The starting design is a nanobody directed against imidazole glycerol phosphate synthase from Candidatus Nasuia deltocephalinicola.

Target sequence: MINVGIVDFGFGNLKSIIQILKKIKIDLNIYLINENFKNFKKIDKLIIPGQGFNYKWIFNFFKNNFHKFINLIINKTILGICVGKQVFFNKSEEFDSESLFLFKGNIKKFINNYFKNKIPNIGWKKVFFINNHFLLNNLNNSNNFYFSHSYYLIPFENNYTFGLTKNRICFSSIYIKNNIFLLQFHPEKSFKQGFLIFNNFFNWKI

Starting nanobody: QVQLQESGGGLVQAGGSLRLSCAASGSLSSDVAMGWYRQAPGKQREFVAISVEDVLQYAGSVKGRFTISRDNAKNTVYLQMNSLEPEDTAVYYCNVRQGGTNYWGQGTQVTVSA

Co-folded model of the target and the binder:
Amino acid sequence: MINVGIVDFGFGNLKSIIQILKKIKIDLNIYLINENFKNFKKIDKLIIPGQGFNYKWIFNFFKNNFHKFINLIINKTILGICVGKQVFFNKSEEFDSESLFLFKGNIKKFINNYFKNKIPNIGWKKVFFINNHFLLNNLNNSNNFYFSHSYYLIPFENNYTFGLTKNRICFSSIYIKNNIFLLQFHPEKSFKQGFLIFNNFFNWKI
Amino acid sequence: QVQLQESGGGLVQAGGSLRLSCAASGSLSSDVAMGWYRQAPGKQREFVAISVEDVLQYAGSVKGRFTISRDNAKNTVYLQMNSLEPEDTAVYYCNVRQGGTNYWGQGTQVTVSA
């Protein structure tokens, strides 16, 4: 029995994540975590979801609740998805302010050609696995996952990049450091290979 | 199943250049990842550069100085190392990854003198 927390920002659609978690063979207790949640010790694994249009609220949520979440983040197995990945890094072009400050890297915005509006990286793109990890078990070196984001990660410490994706530039699409697993794509929208990522996440043990 | 033969290491003065080669024998998949790691004395093995399909990536400490390339017809990956610094002194390991399995070379010593 694994107690899994999903951070609920009060405006997200968590349905896709919850639906795929119900298909995991491991018995899961699912808790929706907001700033009023009190039973942090009971949580074994944490999922930090994110959607591009809600990034301001997600960044501010963690900035305003840092002291409540810091021990949970340090001591638990964490999966950060899309914007939930980006809040772990110390700089973002999306905001003038800094985020959680746990990892060194820049969150940058995609730049279009001079004749087009800036367009998010949307759709199925390849993720090239450049390091092995238990999280990536039973997956080939390149797999398609669903992306929907306007900002990307350039980490200062490339040793923790486990996946790369090309969209005019190469960016870190999988960043893993210790017990924290950060994905730029949406595994909950990525069918079989997305399910395998979740299954591996819940079977991973410190 | 996959055997790796590294070459090209040696002693060089700071500011100099070296080119490492690694030939892979055996059957390689089309999505094979080929790359370089290094290990300085008393430190953990660290990522240097990787090539998978048409994607290249470098560690920040070597970006702009090192260039990875490969010849798929020869199953060979190269590391061109320019503007070498004493901090680049390490054993350099070739890595081939496919099917979830890592294959490692024996390592080649690179020593950069001041």

Residues are numbered sequentially along each chain, not by an antibody scheme. The nanobody's CDR2 loop lays I50, V52 and V55 against a nonpolar surface formed by target F128, I130, L164 and C170, while its E53 and D54 form salt bridges with target K126 and K166. In CDR1, D31 hydrogen-bonds to target N141 and S142, and CDR3 reaches target loop residues N132 and N141. All structures and effects described here come from computational prediction, and real binding may differ.

## Candidate 1: V55I

What does one more carbon do at this CDR2 position?

Result: V55I is expected to enhance affinity and is carried forward. Like valine, isoleucine rests on target F128 and C170, but here it reaches K166 in place of L164, perhaps filling this surface better. Elsewhere, binder D31, A33 and Q57 gain packing, while D31 loses a backbone hydrogen bond and E53 its salt bridge.

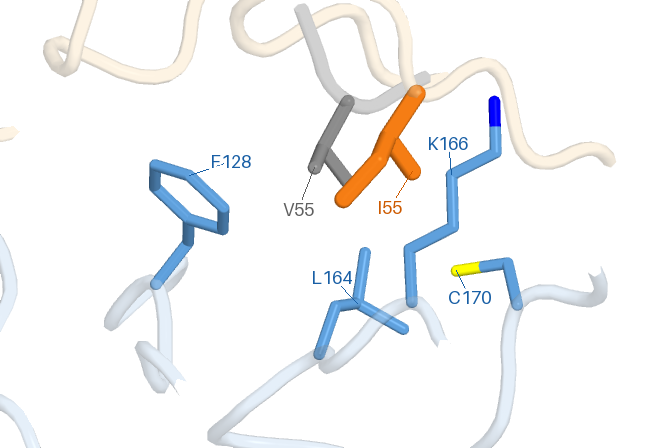
V55I, with the old side chain gray, the new one orange and target F128, L164, K166 and C170 blue. These views use one predicted model apiece and draw its polar contacts as dashes; the description keeps to bonds found in a majority of the models.

## Candidate 2: I55W

How does tryptophan fare in the same place?

Result: I55W scores far below the best design so far, and isoleucine stays. The calculation finds no reliable placement for the nanobody. The double ring may be too bulky for the space beside target F128, K166 and C170.

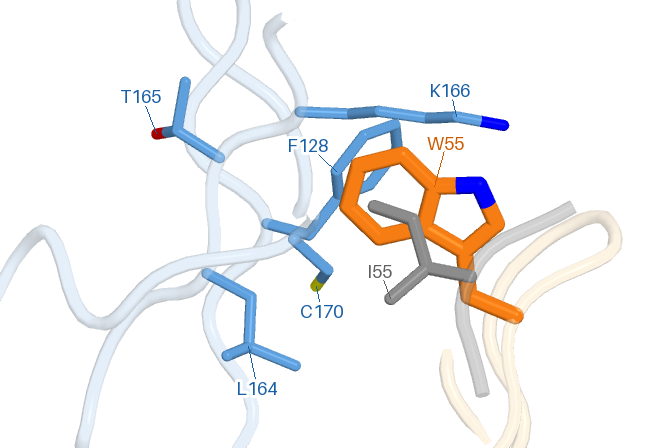
I55W with target F128, L164, T165, K166 and C170.

## Candidate 3: G100V

What happens when this CDR3 glycine becomes valine?

Result: The calculation strongly disfavors G100V, so it is dropped. Glycine's backbone hydrogen-bonds to target N132, whereas the valine variant has no dependable binding geometry. A branched side chain may prevent a loop shape that glycine allows.

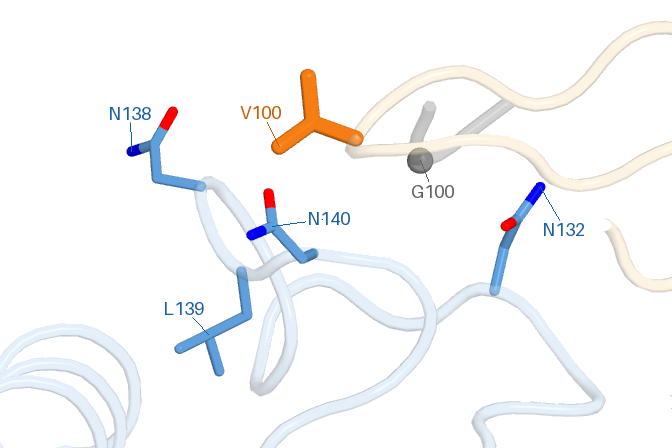
G100V with target N132, N138, L139 and N140.

## Candidate 4: Q98N

Does shortening an amide side chain in CDR3 matter?

Result: Q98N is predicted to stabilize the complex and is kept. Glutamine only grazes target N141, but asparagine hydrogen-bonds to it. The shorter chain probably places the same amide group at a more suitable distance.

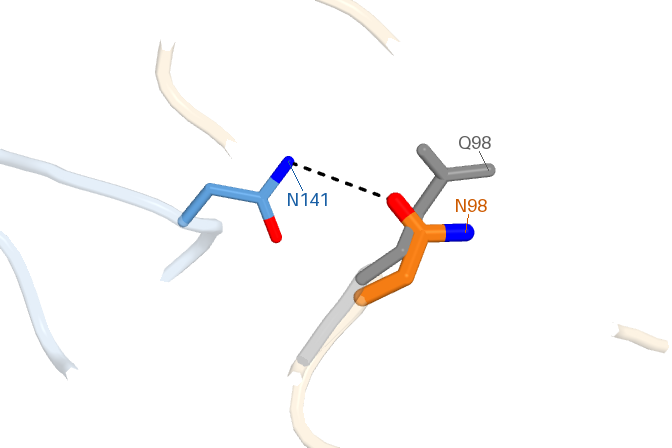
Q98N beside target N141.

## Candidate 5: D31N

What follows from neutralizing this CDR1 aspartate?

Result: D31N scores far below the best design so far and is set aside. Aspartate lies against target F128 and hydrogen-bonds to S142; with asparagine, the predicted arrangement becomes uncertain. Since the two are similar in size, the charge or the pair of hydrogen-bond-accepting oxygens may be what counts.

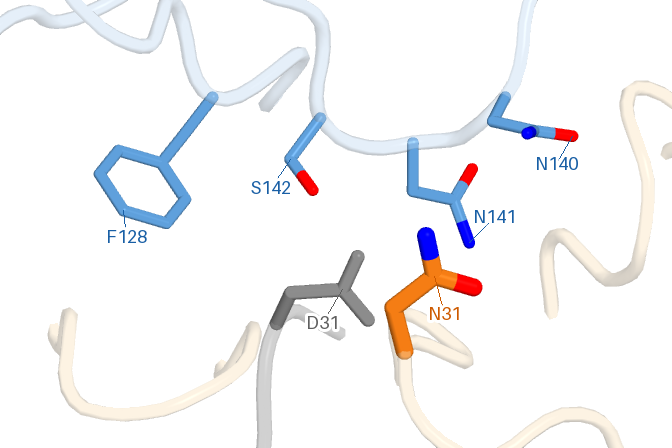
D31N with target F128, N140, N141 and S142.

## Candidate 6: V32T

What if a methyl group in CDR1 becomes a hydroxyl?

Result: V32T is favored by the calculation and joins V55I/Q98N. Valine hardly meets target N141, while threonine forms a hydrogen bond with it, and binder D31 now packs against it too. Threonine keeps roughly valine's shape while offering the target's amide a polar partner.

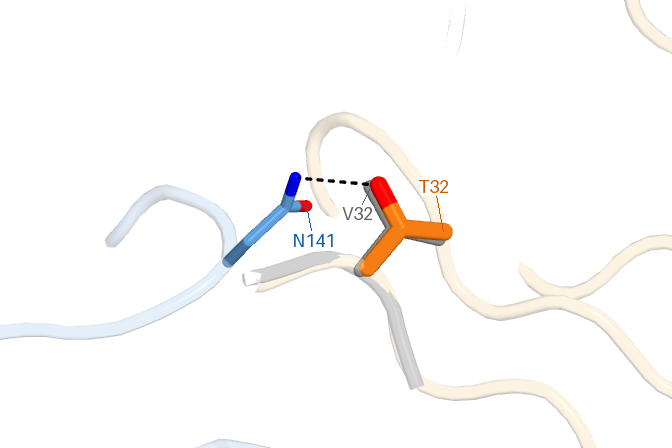
V32T beside target N141.

## Candidate 7: T32I

How does isoleucine compare with that threonine?

Result: T32I is expected to reduce affinity sharply, so threonine remains. The hydrogen bond to target N141 gives way to a faint contact, and binder D31 loses its own bond and packing there. Along with the valine comparison, this suggests that the hydroxyl is the useful feature.

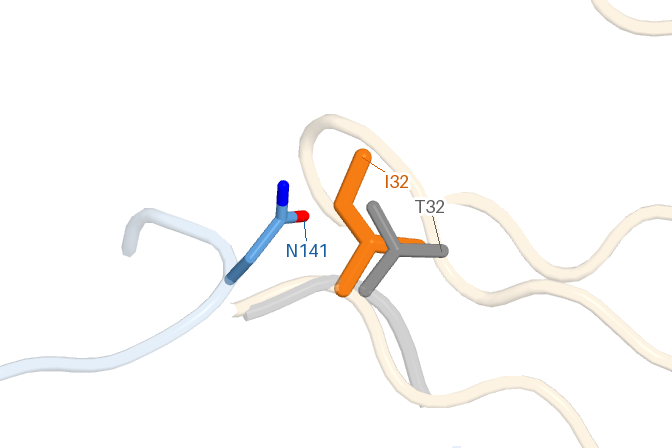
T32I beside target N141.

## Candidate 8: R97W

What does tryptophan do in place of the CDR3 arginine?

Result: R97W is predicted to destabilize the complex greatly and is not kept. Tryptophan retains arginine's packing on target F129, I130 and N131 and adds N132 and N141, but loses the hydrogen bond to the N140 backbone. Bonds from binder D31 to target N141 and from binder G100 to target N132 also disappear, so the large ring may disturb its neighbors.

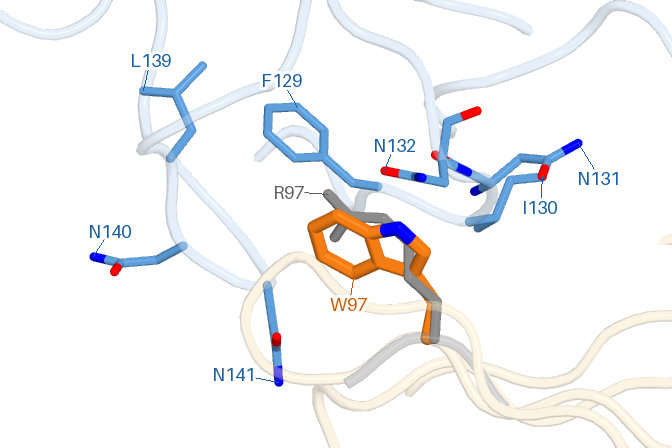
R97W with target F129, I130, N131, N132, L139, N140 and N141.

## Candidate 9: I55F

How is a single aromatic ring received at this CDR2 position?

Result: I55F is strongly disfavored by the calculation, and isoleucine is retained. In the best design so far, isoleucine nestles against target F128, L164, K166 and C170. Phenylalanine, like tryptophan, yields no trustworthy complex, suggesting that rigid rings fit poorly here.

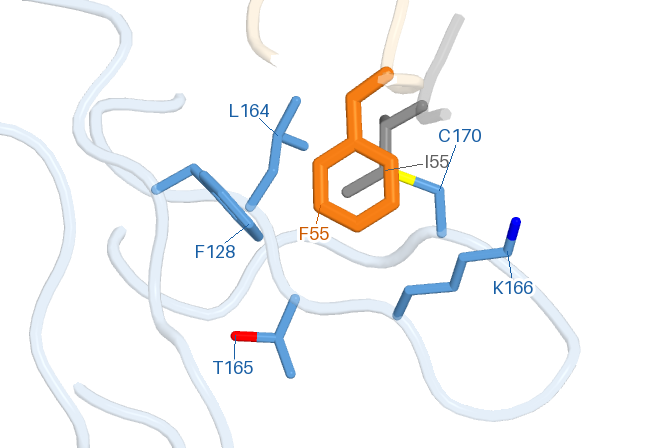
I55F with target F128, L164, T165, K166 and C170.

## Candidate 10: R97L

What if the CDR3 arginine becomes leucine?

Result: R97L scores about level with the best design so far, which stays unchanged. Leucine keeps the packing on target F129, I130 and N131 and adds N132, to which binder N102 now hydrogen-bonds. These gains may offset the loss of arginine's bonds to the target backbone and of binder D31's contacts with target N141. A positive charge seems unnecessary here.

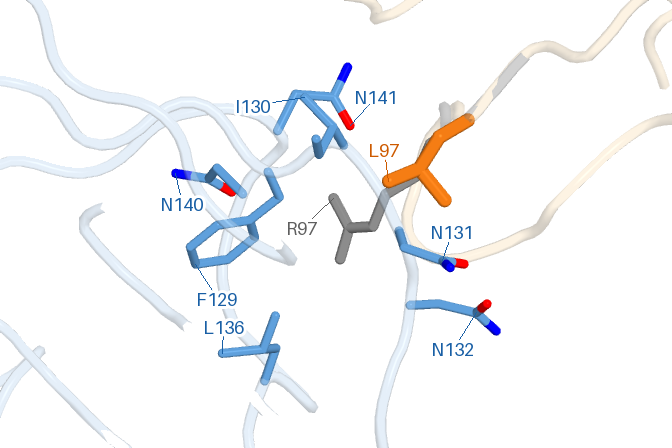
R97L with target F129, I130, N131, N132, L136, N140 and N141.

## Candidate 11: S29L

What comes of exchanging this CDR1 serine for leucine?

Result: S29L is expected to reduce affinity markedly and is discarded. Serine just brushes target N141, and leucine makes no consistent target contact. However, binder T32 and R97 lose hydrogen bonds to target N141 and N140, and binder A33 leaves target I130. The effect may therefore act through the shape of CDR1.

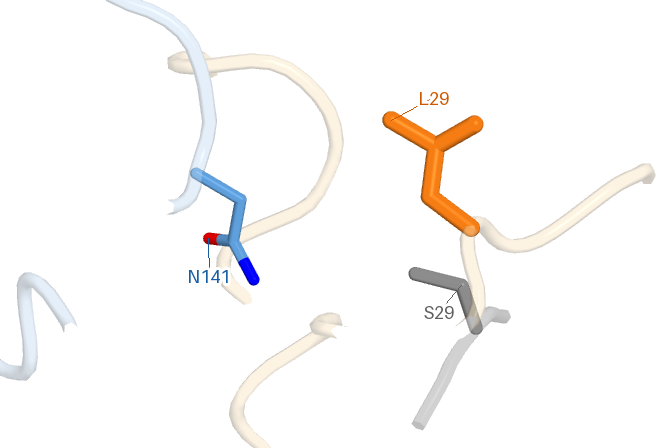
S29L with target N141.

## Candidate 12: G99K

How does lysine fare in place of this CDR3 glycine?

Result: G99K scores below the best design so far, so glycine stays. Both residues hydrogen-bond to target N141 through their backbone, and the contacts do not explain the difference.

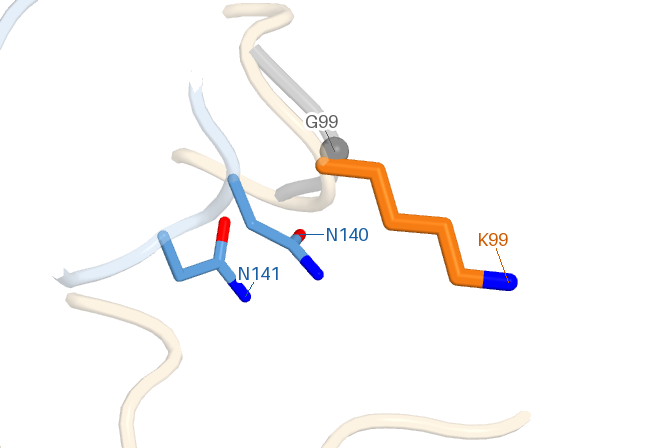
G99K with target N140 and N141.

## Candidate 13: S29A

What if the CDR1 serine simply loses its hydroxyl?

Result: The calculation disfavors S29A, and it is left out. Alanine skims target N141 as serine does, but binder R97 loses its bond to the target N140 backbone. Since both small and large nonpolar replacements score lower, serine's hydroxyl may support the interface indirectly.

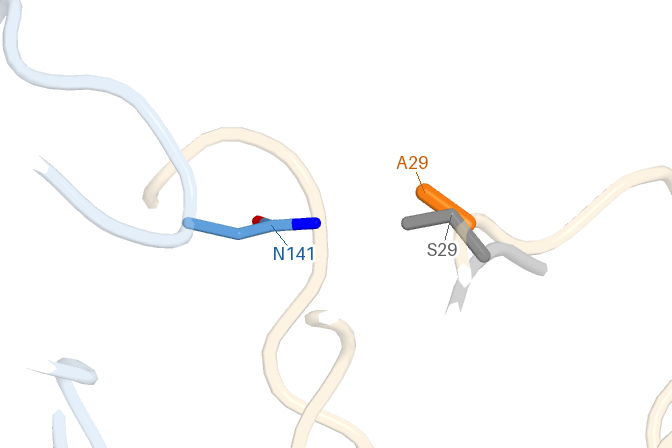
S29A with target N141.

## Candidate 14: D31N

How does this CDR1 substitution behave now that threonine is next door?

Result: D31N again scores far below the best design so far, and aspartate is kept. Aspartate now packs against target F128, N141 and S142 and hydrogen-bonds to the last two. With asparagine the nanobody again cannot be placed with confidence, strengthening the case for a carboxylate.

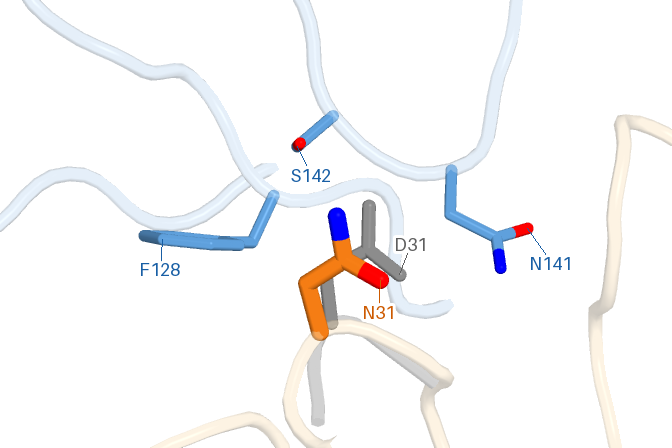
D31N with target F128, N141 and S142.

## Candidate 15: I55V

What does restoring the original CDR2 valine do at this stage?

Result: I55V is predicted to destabilize the complex substantially, so isoleucine remains. Valine still meets target F128, L164 and K166 but loses C170, and the return of binder E53's salt bridge to target K126 does not compensate. Valine appears too small for a site where aromatic rings appear too bulky.

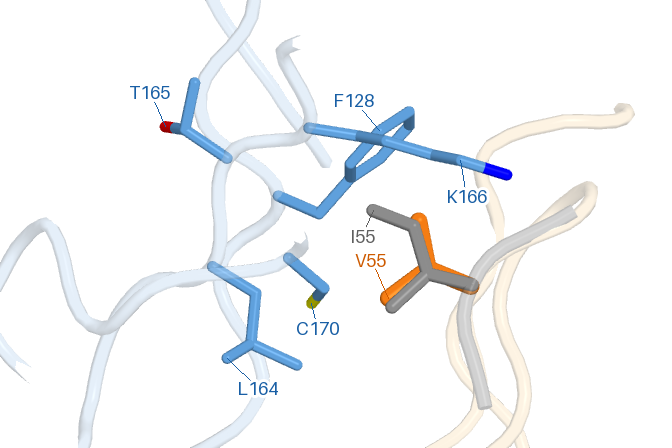
I55V with target F128, L164, T165, K166 and C170.

## Candidate 16: R97Y

How does tyrosine compare with the CDR3 arginine?

Result: R97Y is expected to enhance affinity and is adopted. Tyrosine covers target F129, I130, N131 and N132, giving up arginine's bonds to the target backbone. Binder D31 also loses its contacts with target N141, and binder Y58 its bond to target N158. In exchange, binder N102 packs against target N131 and hydrogen-bonds to the backbone of I130 and N132. Leucine covers the same residues with no predicted benefit, so the advantage may lie in how tyrosine fits and positions binder N102.

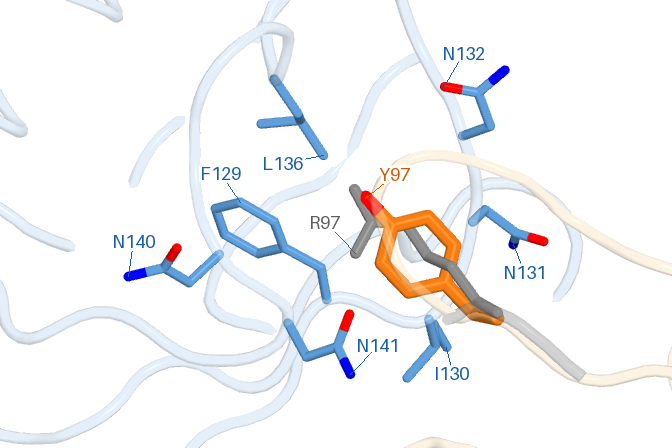
R97Y with target F129, I130, N131, N132, L136, N140 and N141.

## Candidate 17: D54N

What is the effect of removing this CDR2 charge?

Result: D54N leaves predicted affinity essentially unchanged and is not carried forward. The salt bridge with target K166 becomes a backbone hydrogen bond, and binder Y37 loses its bond to target N131. The charge pair seems dispensable.

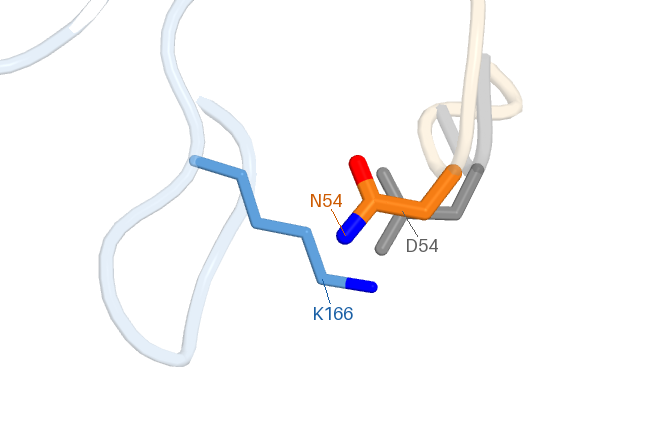
D54N beside target K166.

## Candidate 18: Q57V

What happens when this CDR2 glutamine becomes valine?

Result: The calculation neither favors nor disfavors Q57V, so glutamine stays. Both side chains lean on target L164, a contact that apparently needs no amide.

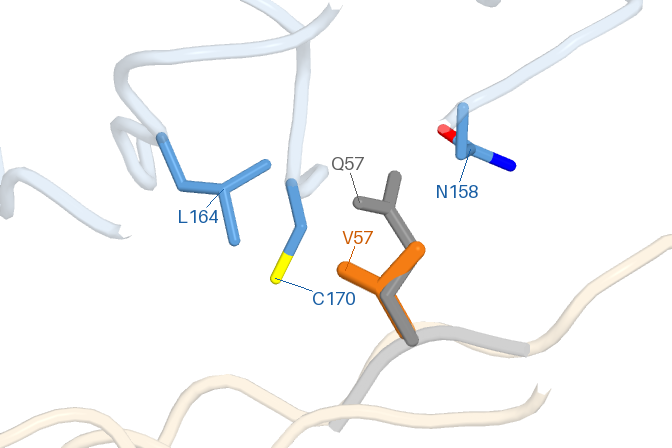
Q57V with target N158, L164 and C170.

## What the predictions favor

The best design overall carries V32T/V55I/R97Y/Q98N. It scores far above the starting design, and its interface is predicted with confidence.

Final nanobody: QVQLQESGGGLVQAGGSLRLSCAASGSLSSDTAMGWYRQAPGKQREFVAISVEDILQYAGSVKGRFTISRDNAKNTVYLQMNSLEPEDTAVYYCNVYNGGTNYWGQGTQVTVSA

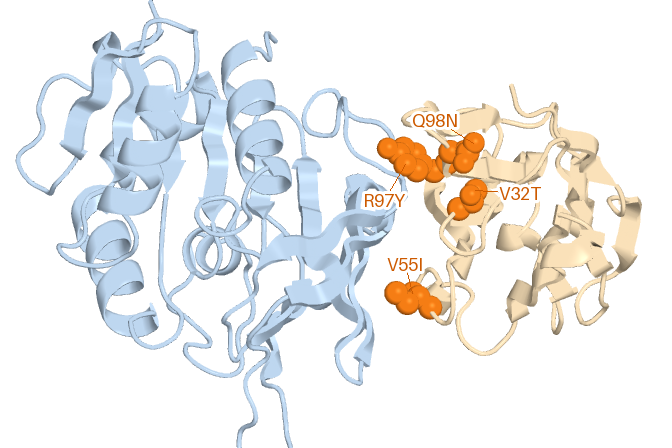
The final complex, with the target pale blue, the nanobody pale orange and the side chains that differ from the start as orange spheres.

On the target strands bearing F128, L164, K166 and C170, the predictions favor a medium-sized aliphatic side chain at binder position 55: isoleucine rather than valine or an aromatic ring. Binder positions 54 and 57 are more forgiving, accepting asparagine and valine respectively. Along target F129 to N132, tyrosine is preferred at binder position 97, with binder N102 bonding to the target backbone. Arginine and leucine are tolerated at 97, but tryptophan is best avoided.

Around target N141 and S142, the predictions favor short polar side chains on the binder: a carboxylate at 31, a hydroxyl at 32 and a short amide at 98. They also favor keeping binder S29, G99 and G100, which probably help shape the loops. The changes to avoid here are neutralizing position 31, making 29 or 32 nonpolar, and putting bulky side chains on either glycine.